# Changing a minibinder against a Leptospira DUF3293 protein

A proline at the start of a short helix is the landmark of this site on the DUF3293 domain-containing protein from Leptospira ognonensis. The starting design was a helical minibinder of 76 residues. All structures and binding changes described here were computed, and none was checked by measurement.

Target sequence: MADIKSYYLATNYKVAVFTLPIRIGQIHPELEALLLSYGHTQWCYLTSWNPRSQWQELETNQSRNKELLSMIEETPSYKVFPGVGESPDGDWSEESFLILGMDEKAGYRLAVKFEQNAFVCGEKGSVAKLVMTELS

Starting binder: QEVYFGGLSREEFRRHFAKFEKVLKKFLSEIEDPEEREAAALFFASTFKARARNGELDEPPTLEEFKEEFREKRRR

Computed backbone of the complex, before any changes:
Amino acid sequence: MADIKSYYLATNYKVAVFTLPIRIGQIHPELEALLLSYGHTQWCYLTSWNPRSQWQELETNQSRNKELLSMIEETPSYKVFPGVGESPDGDWSEESFLILGMDEKAGYRLAVKFEQNAFVCGEKGSVAKLVMTELS
Amino acid sequence: QEVYFGGLSREEFRRHFAKFEKVLKKFLSEIEDPEEREAAALFFASTFKARARNGELDEPPTLEEFKEEFREKRRR
Repeated sequence: MADIKSYYLATNYKVAVFTLPIRIGQIHPELEALLLSYGHTQWCYLTSWNPRSQWQELETNQSRNKELLSMIEETPSYKVFPGVGESPDGDWSEESFLILGMDEKAGYRLAVKFEQNAFVCGEKGSVAKLVMTELS
Repeated sequence: QEVYFGGLSREEFRRHFAKFEKVLKKFLSEIEDPEEREAAALFFASTFKARARNGELDEPPTLEEFKEEFREKRRR
């Protein structure tokens, strides 16, 4: 059995306005250009679906993401794009957000608050990276 | 082994993309509207991707060439 980290590393982190998914370990040209256009250097990719990697009903997950988005929107300088994290096989997907302007510390706090085992983030000019959380 | 657009290594991607990005920065300095800036950025990335696929990354478009191509795209 692959560990949970392997699943995150293999995920396609799609964004509605992009033609290619974000991939951990890669630099994404559409993301680089988008960061420049908004004057941001840092970004996060977050969801609140399926806390602790435990499946939830669609309506529950959608309600959780409404709460997550509401909290993201408390910081007006953030720019939010809808996305979907998808398995390579298409077996599962989680509605997600790309947030321009959010640094790793802010992303970590939200990931922990919504009981997410991991999230994705990066800085302009650097590869996308996976951050594993420590949930108590 | 990492494969980027057109089979580029990470270092080759950064080098080529940086040259193209200088053109985008100049164009963005002329645009105040956030939606227009976003459209320009996405069109720029599409241009880079197409050139990478065709092996045409050695010479980025001039600022004037990029502006004309973008304006033509927007007229449709």

The binder met that proline, the target's Pro29, and its surroundings with an N-terminal loop and two helices. Every change below was made to the binder, and each variant was compared with the baseline, meaning the best design up to that point.

## Glu2Asn and Tyr4Val

This pair was a predicted gain for binding. In the binder's loop, Tyr4 had rested against the target's Gln26 and Ile27. Val4 formed a backbone-to-backbone hydrogen bond with Ile27 and nestled against it and the target's Val127. Valine favors extended backbones, which may have helped the chains pair. Glu2 had only grazed the target's Gly25, and Asn2 made no lasting contact. The variant became the baseline.

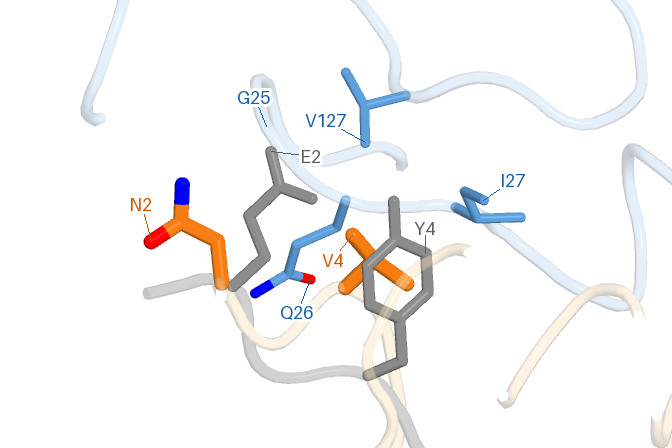
Tyr4Val and Glu2Asn near the target's Gly25, Gln26, Ile27 and Val127, with the old binder overlaid on the new pose (old side chains gray, new ones orange, target residues blue). These views use one predicted model apiece and draw its polar contacts as dashes; the text counts only contacts that most of the models share.

## Val3Lys, Arg10Met and Lys49Ile

These changes were expected to make binding stronger. Val3 had hardly reached the target, whereas Lys3's backbone hydrogen-bonded to the target's Gln26. In helix 1, Arg10's hydrogen bonds to the target's Gly125 and Ser126 gave way to Met10 lying against Ile27 and Ser126. In helix 2, Ile49 lost the lysine's hydrogen bond to the target's Thr19, kept Leu20, and added Pro29 and Glu30. Nonpolar side chains plausibly suited these greasy patches, though no change was isolated. All three were carried into the new baseline.

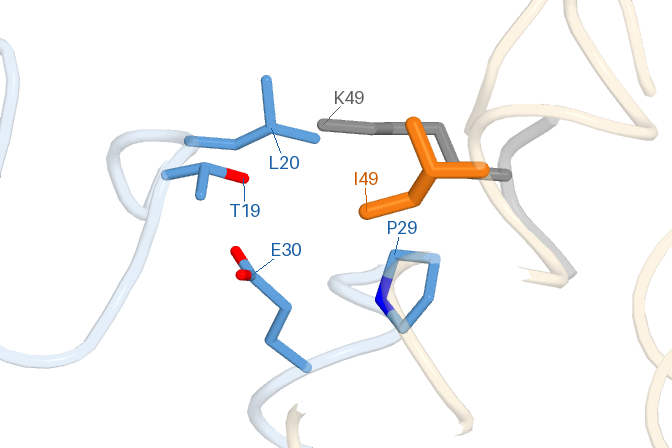
Lys49Ile beside the target's Thr19, Leu20, Pro29 and Glu30.

## Glu21Tyr and Arg37Ile

The modelled complex held less tightly than the baseline's. Tyr21, in helix 1, still touched the target's Leu36 but lacked the glutamate's salt bridge to Lys124. Ile37, in helix 2, leaned on the target's Ser37, where arginine had hydrogen-bonded to the backbone. Either lost polar link could have been responsible, and neither change was kept.

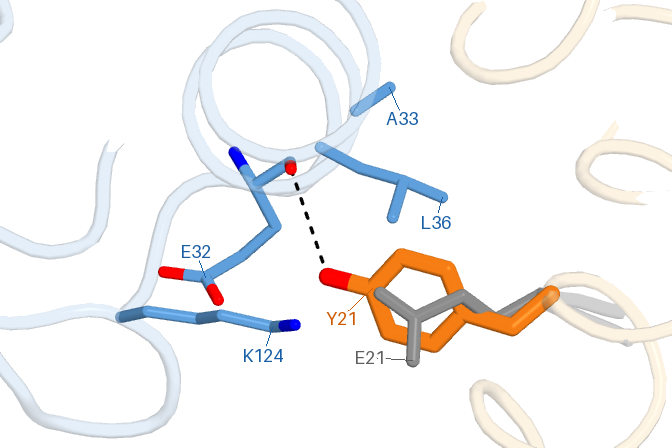
Glu21Tyr with the target's Glu32, Ala33, Leu36 and Lys124.

## Met10Leu and Thr47Tyr

This pair produced equivalent predicted binding, so the baseline stayed. Leu10 only brushed the target's Ile27 and the Gly125 to Val127 loop, while the binder's Arg14 gained a hydrogen bond to Ser126, perhaps compensating. Position 47, in helix 2, had no stable target contact either way.

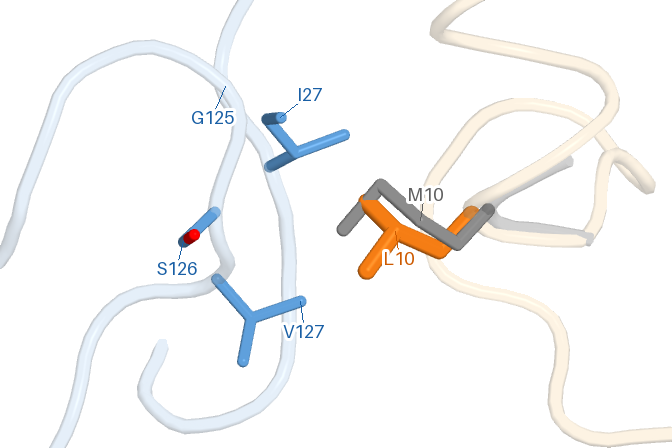
Met10Leu near the target's Ile27, Gly125, Ser126 and Val127.

## Met10Leu, Glu21Leu and Lys25Arg

Next to the baseline, this variant was predicted to bind worse, and it was dropped. Leu10 sat against the target's Ile27 and Val127. Leu21 lost the salt bridge to the target's Lys124 and scarcely reached Leu36. Arg25, in helix 1, kept the lysine's contact with Leu36 but put its positive charge near Lys124, now without its acidic partner.

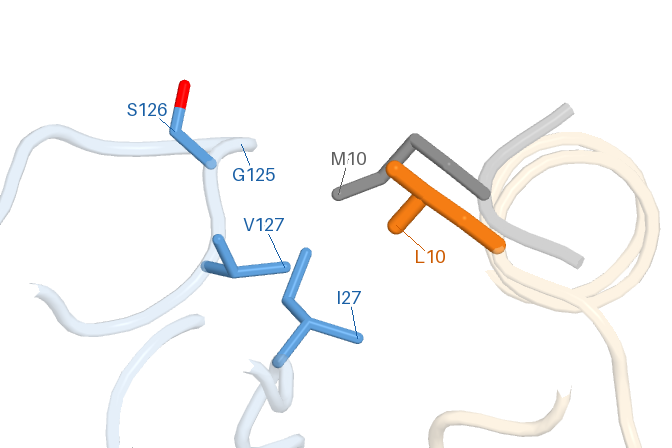
Met10Leu alongside the target's Ile27 and Gly125 to Val127.

## Met10Leu, Lys25Arg and Leu63His

Predicted binding resembled that of the baseline, which was retained. Leu10 made only glancing contacts, Arg25 again approached the target's Lys124, and position 63 in helix 3 stayed off the interface. Because Met10Leu and Lys25Arg were tolerated here, Glu21Leu became the likeliest cause of the previous loss.

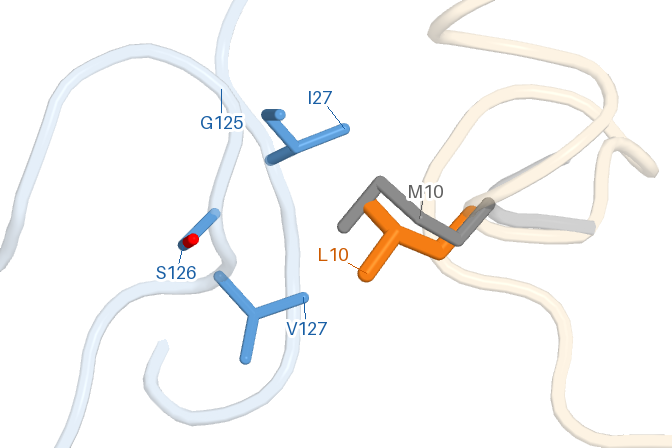
Met10Leu and the target's Ile27, Gly125, Ser126 and Val127.

## Val4Thr, Met10His and Phe17Ile

This trio was a predicted loss for binding and was set aside. Thr4, shaped like valine but polar, lost the backbone pairing and all lasting target contact. His10 moved from the target's Ile27 and Ser126 to Gln26. Ile17, in helix 1, kept the phenylalanine's contacts with the target's Pro29 and Glu32 and added Ile27. The binder's Lys3 also lost its hydrogen bond, suggesting that the loop had loosened.

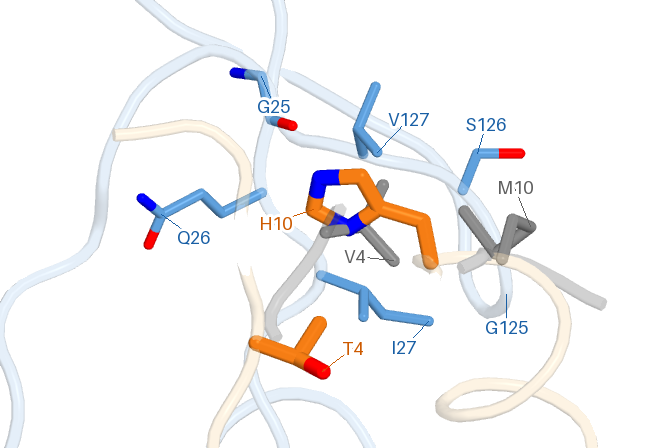
Met10His and Val4Thr near the target's Gly25 to Ile27 and Gly125 to Val127.

## Arg37Tyr and Ala41Met

There was reason to expect much weaker binding from this pair, and it was rejected. The variant could not be placed reliably on the target, so its contacts were unknown. Ala41, in helix 2, had sat against the target's Ala33, where methionine may not have fitted. Arg37's hydrogen bond to the target's Ser37 was also at stake.

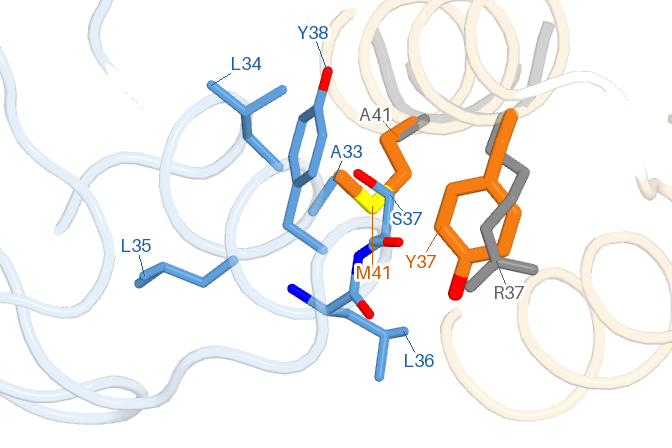
Ala41Met and Arg37Tyr overlaid on the baseline's pose, beside the target's Ala33 to Tyr38.

## Phe17Leu, Leu24Gln and Arg37Lys

The complex was predicted to be far less tight, with no dependable binding arrangement, and the baseline stood. Leu24, in helix 1, had covered the target's Ala33 and Leu36, a nonpolar surface probably ill suited to glutamine. The variant also gave up the ring facing the target's Pro29 and the arginine at Ser37, so the blame could not be divided.

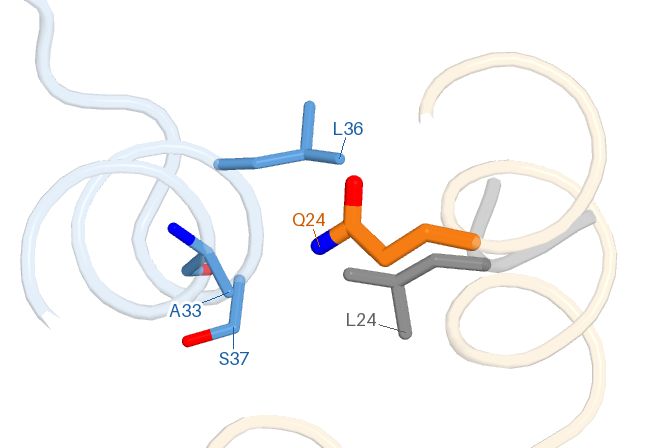
Leu24Gln overlaid on the baseline's pose, near the target's Ala33, Leu36 and Ser37.

## Arg14Leu and Phe17Ile

These helix 1 changes produced much looser predicted binding and were discarded. No trustworthy pose emerged. Leucine's side chain could not replace Arg14's hydrogen bond to the backbone of the target's Gly125. Phe17Ile had appeared earlier in a variant that still docked, which hinted that Arg14 mattered, without isolating it.

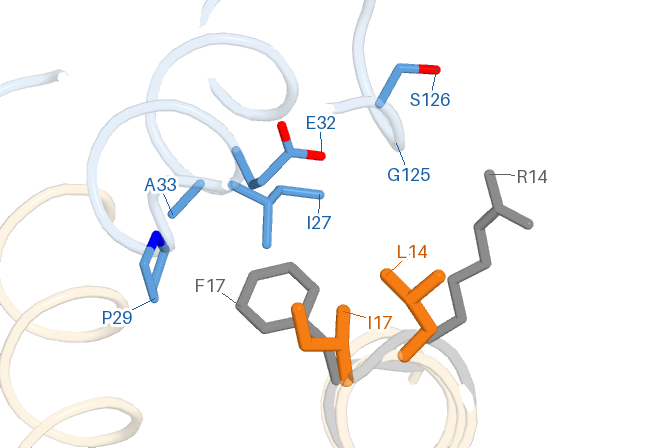
Phe17Ile and Arg14Leu overlaid on the baseline's pose, with the target's Ile27, Pro29, Glu32, Ala33, Gly125 and Ser126.

## Lys3Asn and Ala45Leu

This variant was predicted to bind far worse, its position on the target was uncertain, and it was not kept. Lys3 had bonded to the target's Gln26 through its backbone, as asparagine could in principle. Ala45, in helix 2, had lain against the target's Glu30, so crowding by leucine seemed the readier explanation.

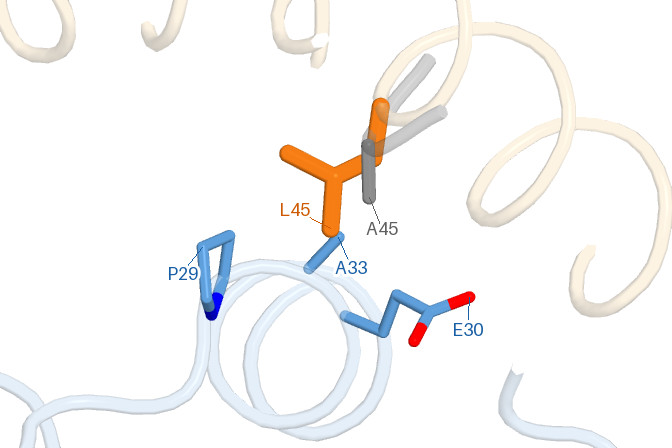
Ala45Leu near the target's Pro29, Glu30 and Ala33.

## Phe5Met, Glu21His and Leu24Phe

Predicted binding trailed the baseline's by a wide margin, with no credible pose, so the changes were dropped. The variant removed the binder loop's ring from the target's Pro29, took away the acid facing Lys124, and added bulk opposite Ala33 and Leu36. Any of these might have contributed.

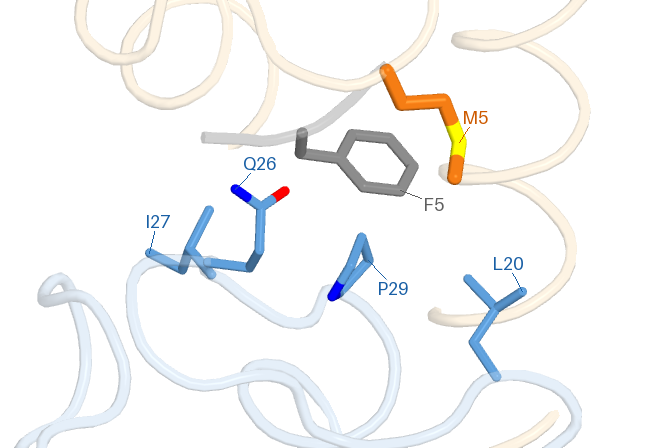
Phe5Met overlaid on the baseline's pose, with the target's Leu20, Gln26, Ile27 and Pro29.

## Phe5Val, Phe13Arg and Glu21Ile

This set was a large predicted loss and was rejected. Its docking was unresolved. Both phenylalanines had touched the target's Pro29, and Phe13, in helix 1, also met Ile27 and Glu32. Aromatic rings stack well on proline, so losing two was probably costly, although the acid facing the target's Lys124 went too.

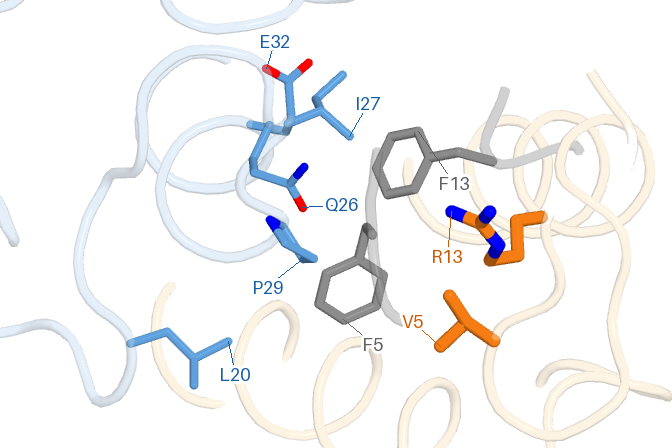
Phe13Arg and Phe5Val overlaid on the baseline's pose, with the target's Leu20, Gln26, Ile27, Pro29 and Glu32.

## Lys22Glu and Glu32Ser

These changes were expected to make binding neither stronger nor weaker, and they were not adopted. The binder's positions 22, in helix 1, and 32, in a loop, had no regular target contact before or after, which presumably explained the tolerance.

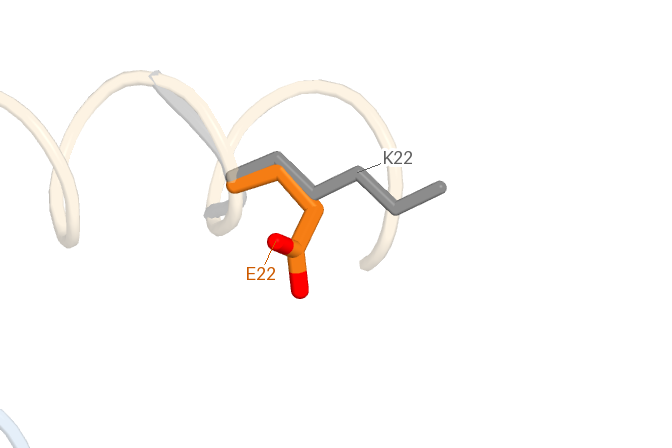
Lys22Glu, with no target residue close enough to draw.

## Asn2Glu and Ala39Leu

The modelled complex held about as tightly as the baseline's, which remained in place. Neither position 2 nor position 39, in helix 2, engaged the target. Restoring Glu2 without evident cost suggested that Tyr4Val had supplied the first variant's gain.

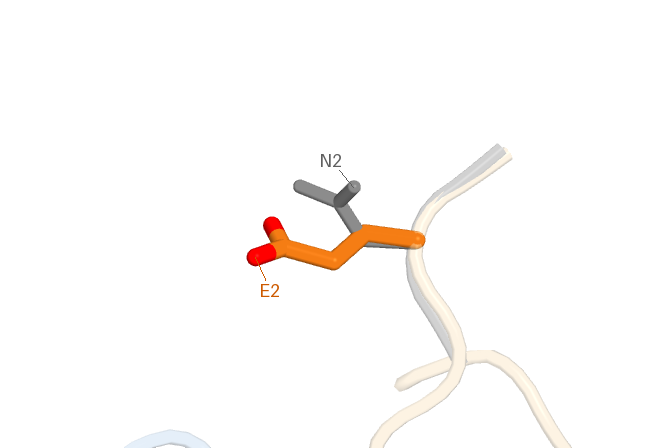
Asn2Glu, with no target residue within drawing range.

## Met10Leu, Ser29Ala and Thr47Phe

This trio produced comparable predicted binding and was not carried forward. Leu10 again skimmed the target's Ile27, Gly125 and Val127, and the binder's Arg14 again bonded to Ser126. The binder's positions 29, in helix 1, and 47 stayed out of steady contact.

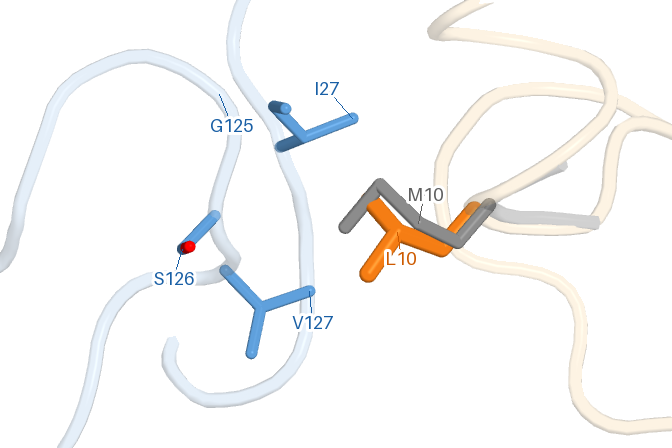
Met10Leu next to the target's Ile27, Gly125, Ser126 and Val127.

## Val4Leu and Ala45Gln

Next to the baseline, this variant was predicted to bind much worse, and it was discarded without a reliable pose. Leucine may have fitted poorly where Val4 met the target's Ile27 and Val127. Glutamine, like leucine earlier, enlarged position 45 opposite the target's Glu30, pointing to size as a possible problem.

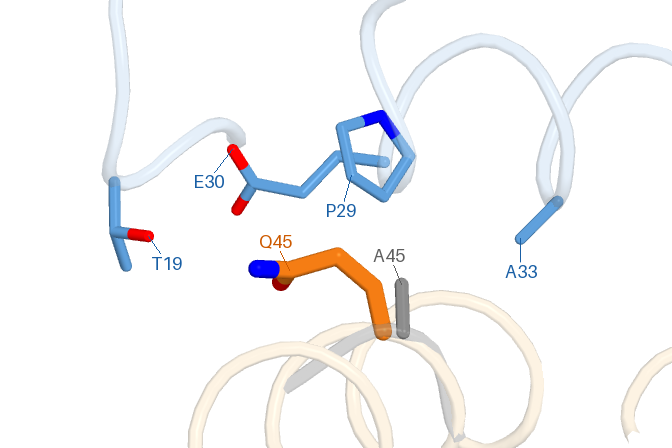
Ala45Gln with the target's Thr19, Pro29, Glu30 and Ala33.

## Phe5Leu and Phe17Tyr

Predicted binding fell short of the baseline's, so neither change was kept. Tyr17 preserved the contacts with the target's Pro29 and Glu32 and added a hydrogen bond to Ala33's backbone. Leu5, however, only grazed the target's Leu20 and Pro29, and the binder's Lys3 and Val4 lost their backbone hydrogen bonds. A loosened loop may have outweighed the new bond.

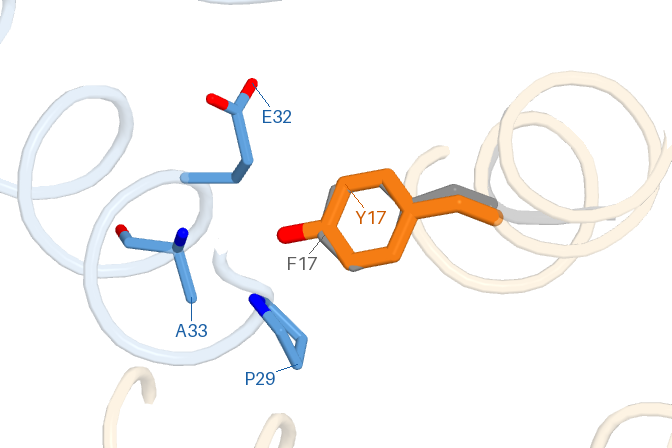
Phe17Tyr beside the target's Pro29, Glu32 and Ala33.

## Ala41Val, Ala45Ile and Ile49Leu

These helix 2 changes were a large predicted loss, left no dependable pose, and were rejected. Both alanines, facing the target's Ala33 and Glu30, became bulkier β-branched residues, which are also less at home in helices. Leu49 simultaneously reshaped the side chain that had met the target's Leu20, Pro29 and Glu30, so crowding remained an inference.

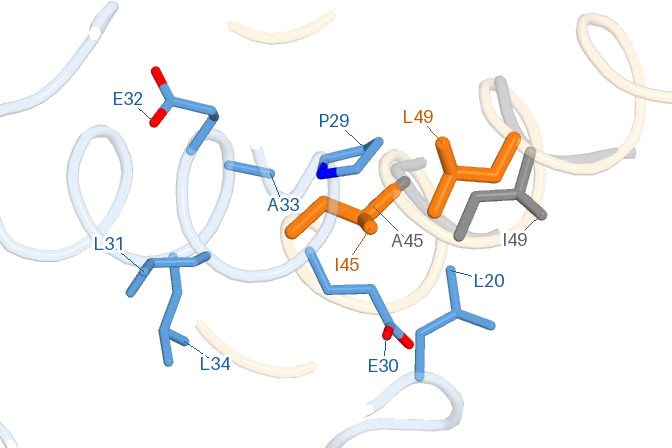
Ile49Leu and Ala45Ile overlaid on the baseline's pose, with the target's Leu20 and Pro29 to Leu34.

## The resulting design

The best design overall combined Glu2Asn, Val3Lys, Tyr4Val, Arg10Met and Lys49Ile. It was predicted to bind far better than the start, with a confidently modelled interface.

Final binder: QNKVFGGLSMEEFRRHFAKFEKVLKKFLSEIEDPEEREAAALFFASTFIARARNGELDEPPTLEEFKEEFREKRRR

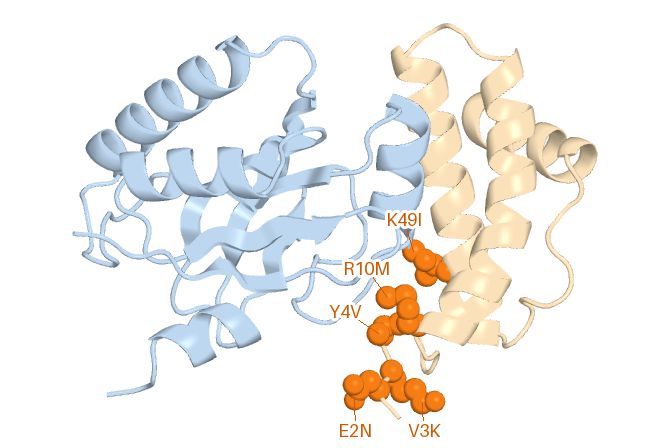
The whole final complex, with the target pale blue, the binder pale orange and side chains that differ from the start as orange spheres.

## What this target wants from a binder

The predictions favored a nonpolar cover over the target's Pro29, supplied by the binder's Phe5, Phe13, Phe17, Phe48 and Ile49. They also favored a loop paired by its backbone with the target's Gln26 and Ile27, with valine at binder position 4 and methionine or leucine at 10. The binder's Leu24 and Leu28 lay over the target's Leu36.

Around that core, the favored designs kept three polar links: binder Glu21 to target Lys124, binder Arg14 to the target's Gly125 backbone, and binder Arg37 to the target's Ser37 backbone. The binder's Glu38 and Leu42, near the target's Tyr38 and Phe18 respectively, also contributed contacts but were never varied.

Since every variant combined changes, these preferences were inferred from patterns. The predictions argued against enlarging the binder's Ala41 or Ala45, replacing the rings around the target's Pro29, removing those polar links, or disturbing the paired loop. Changes away from the interface brought no evident predicted benefit.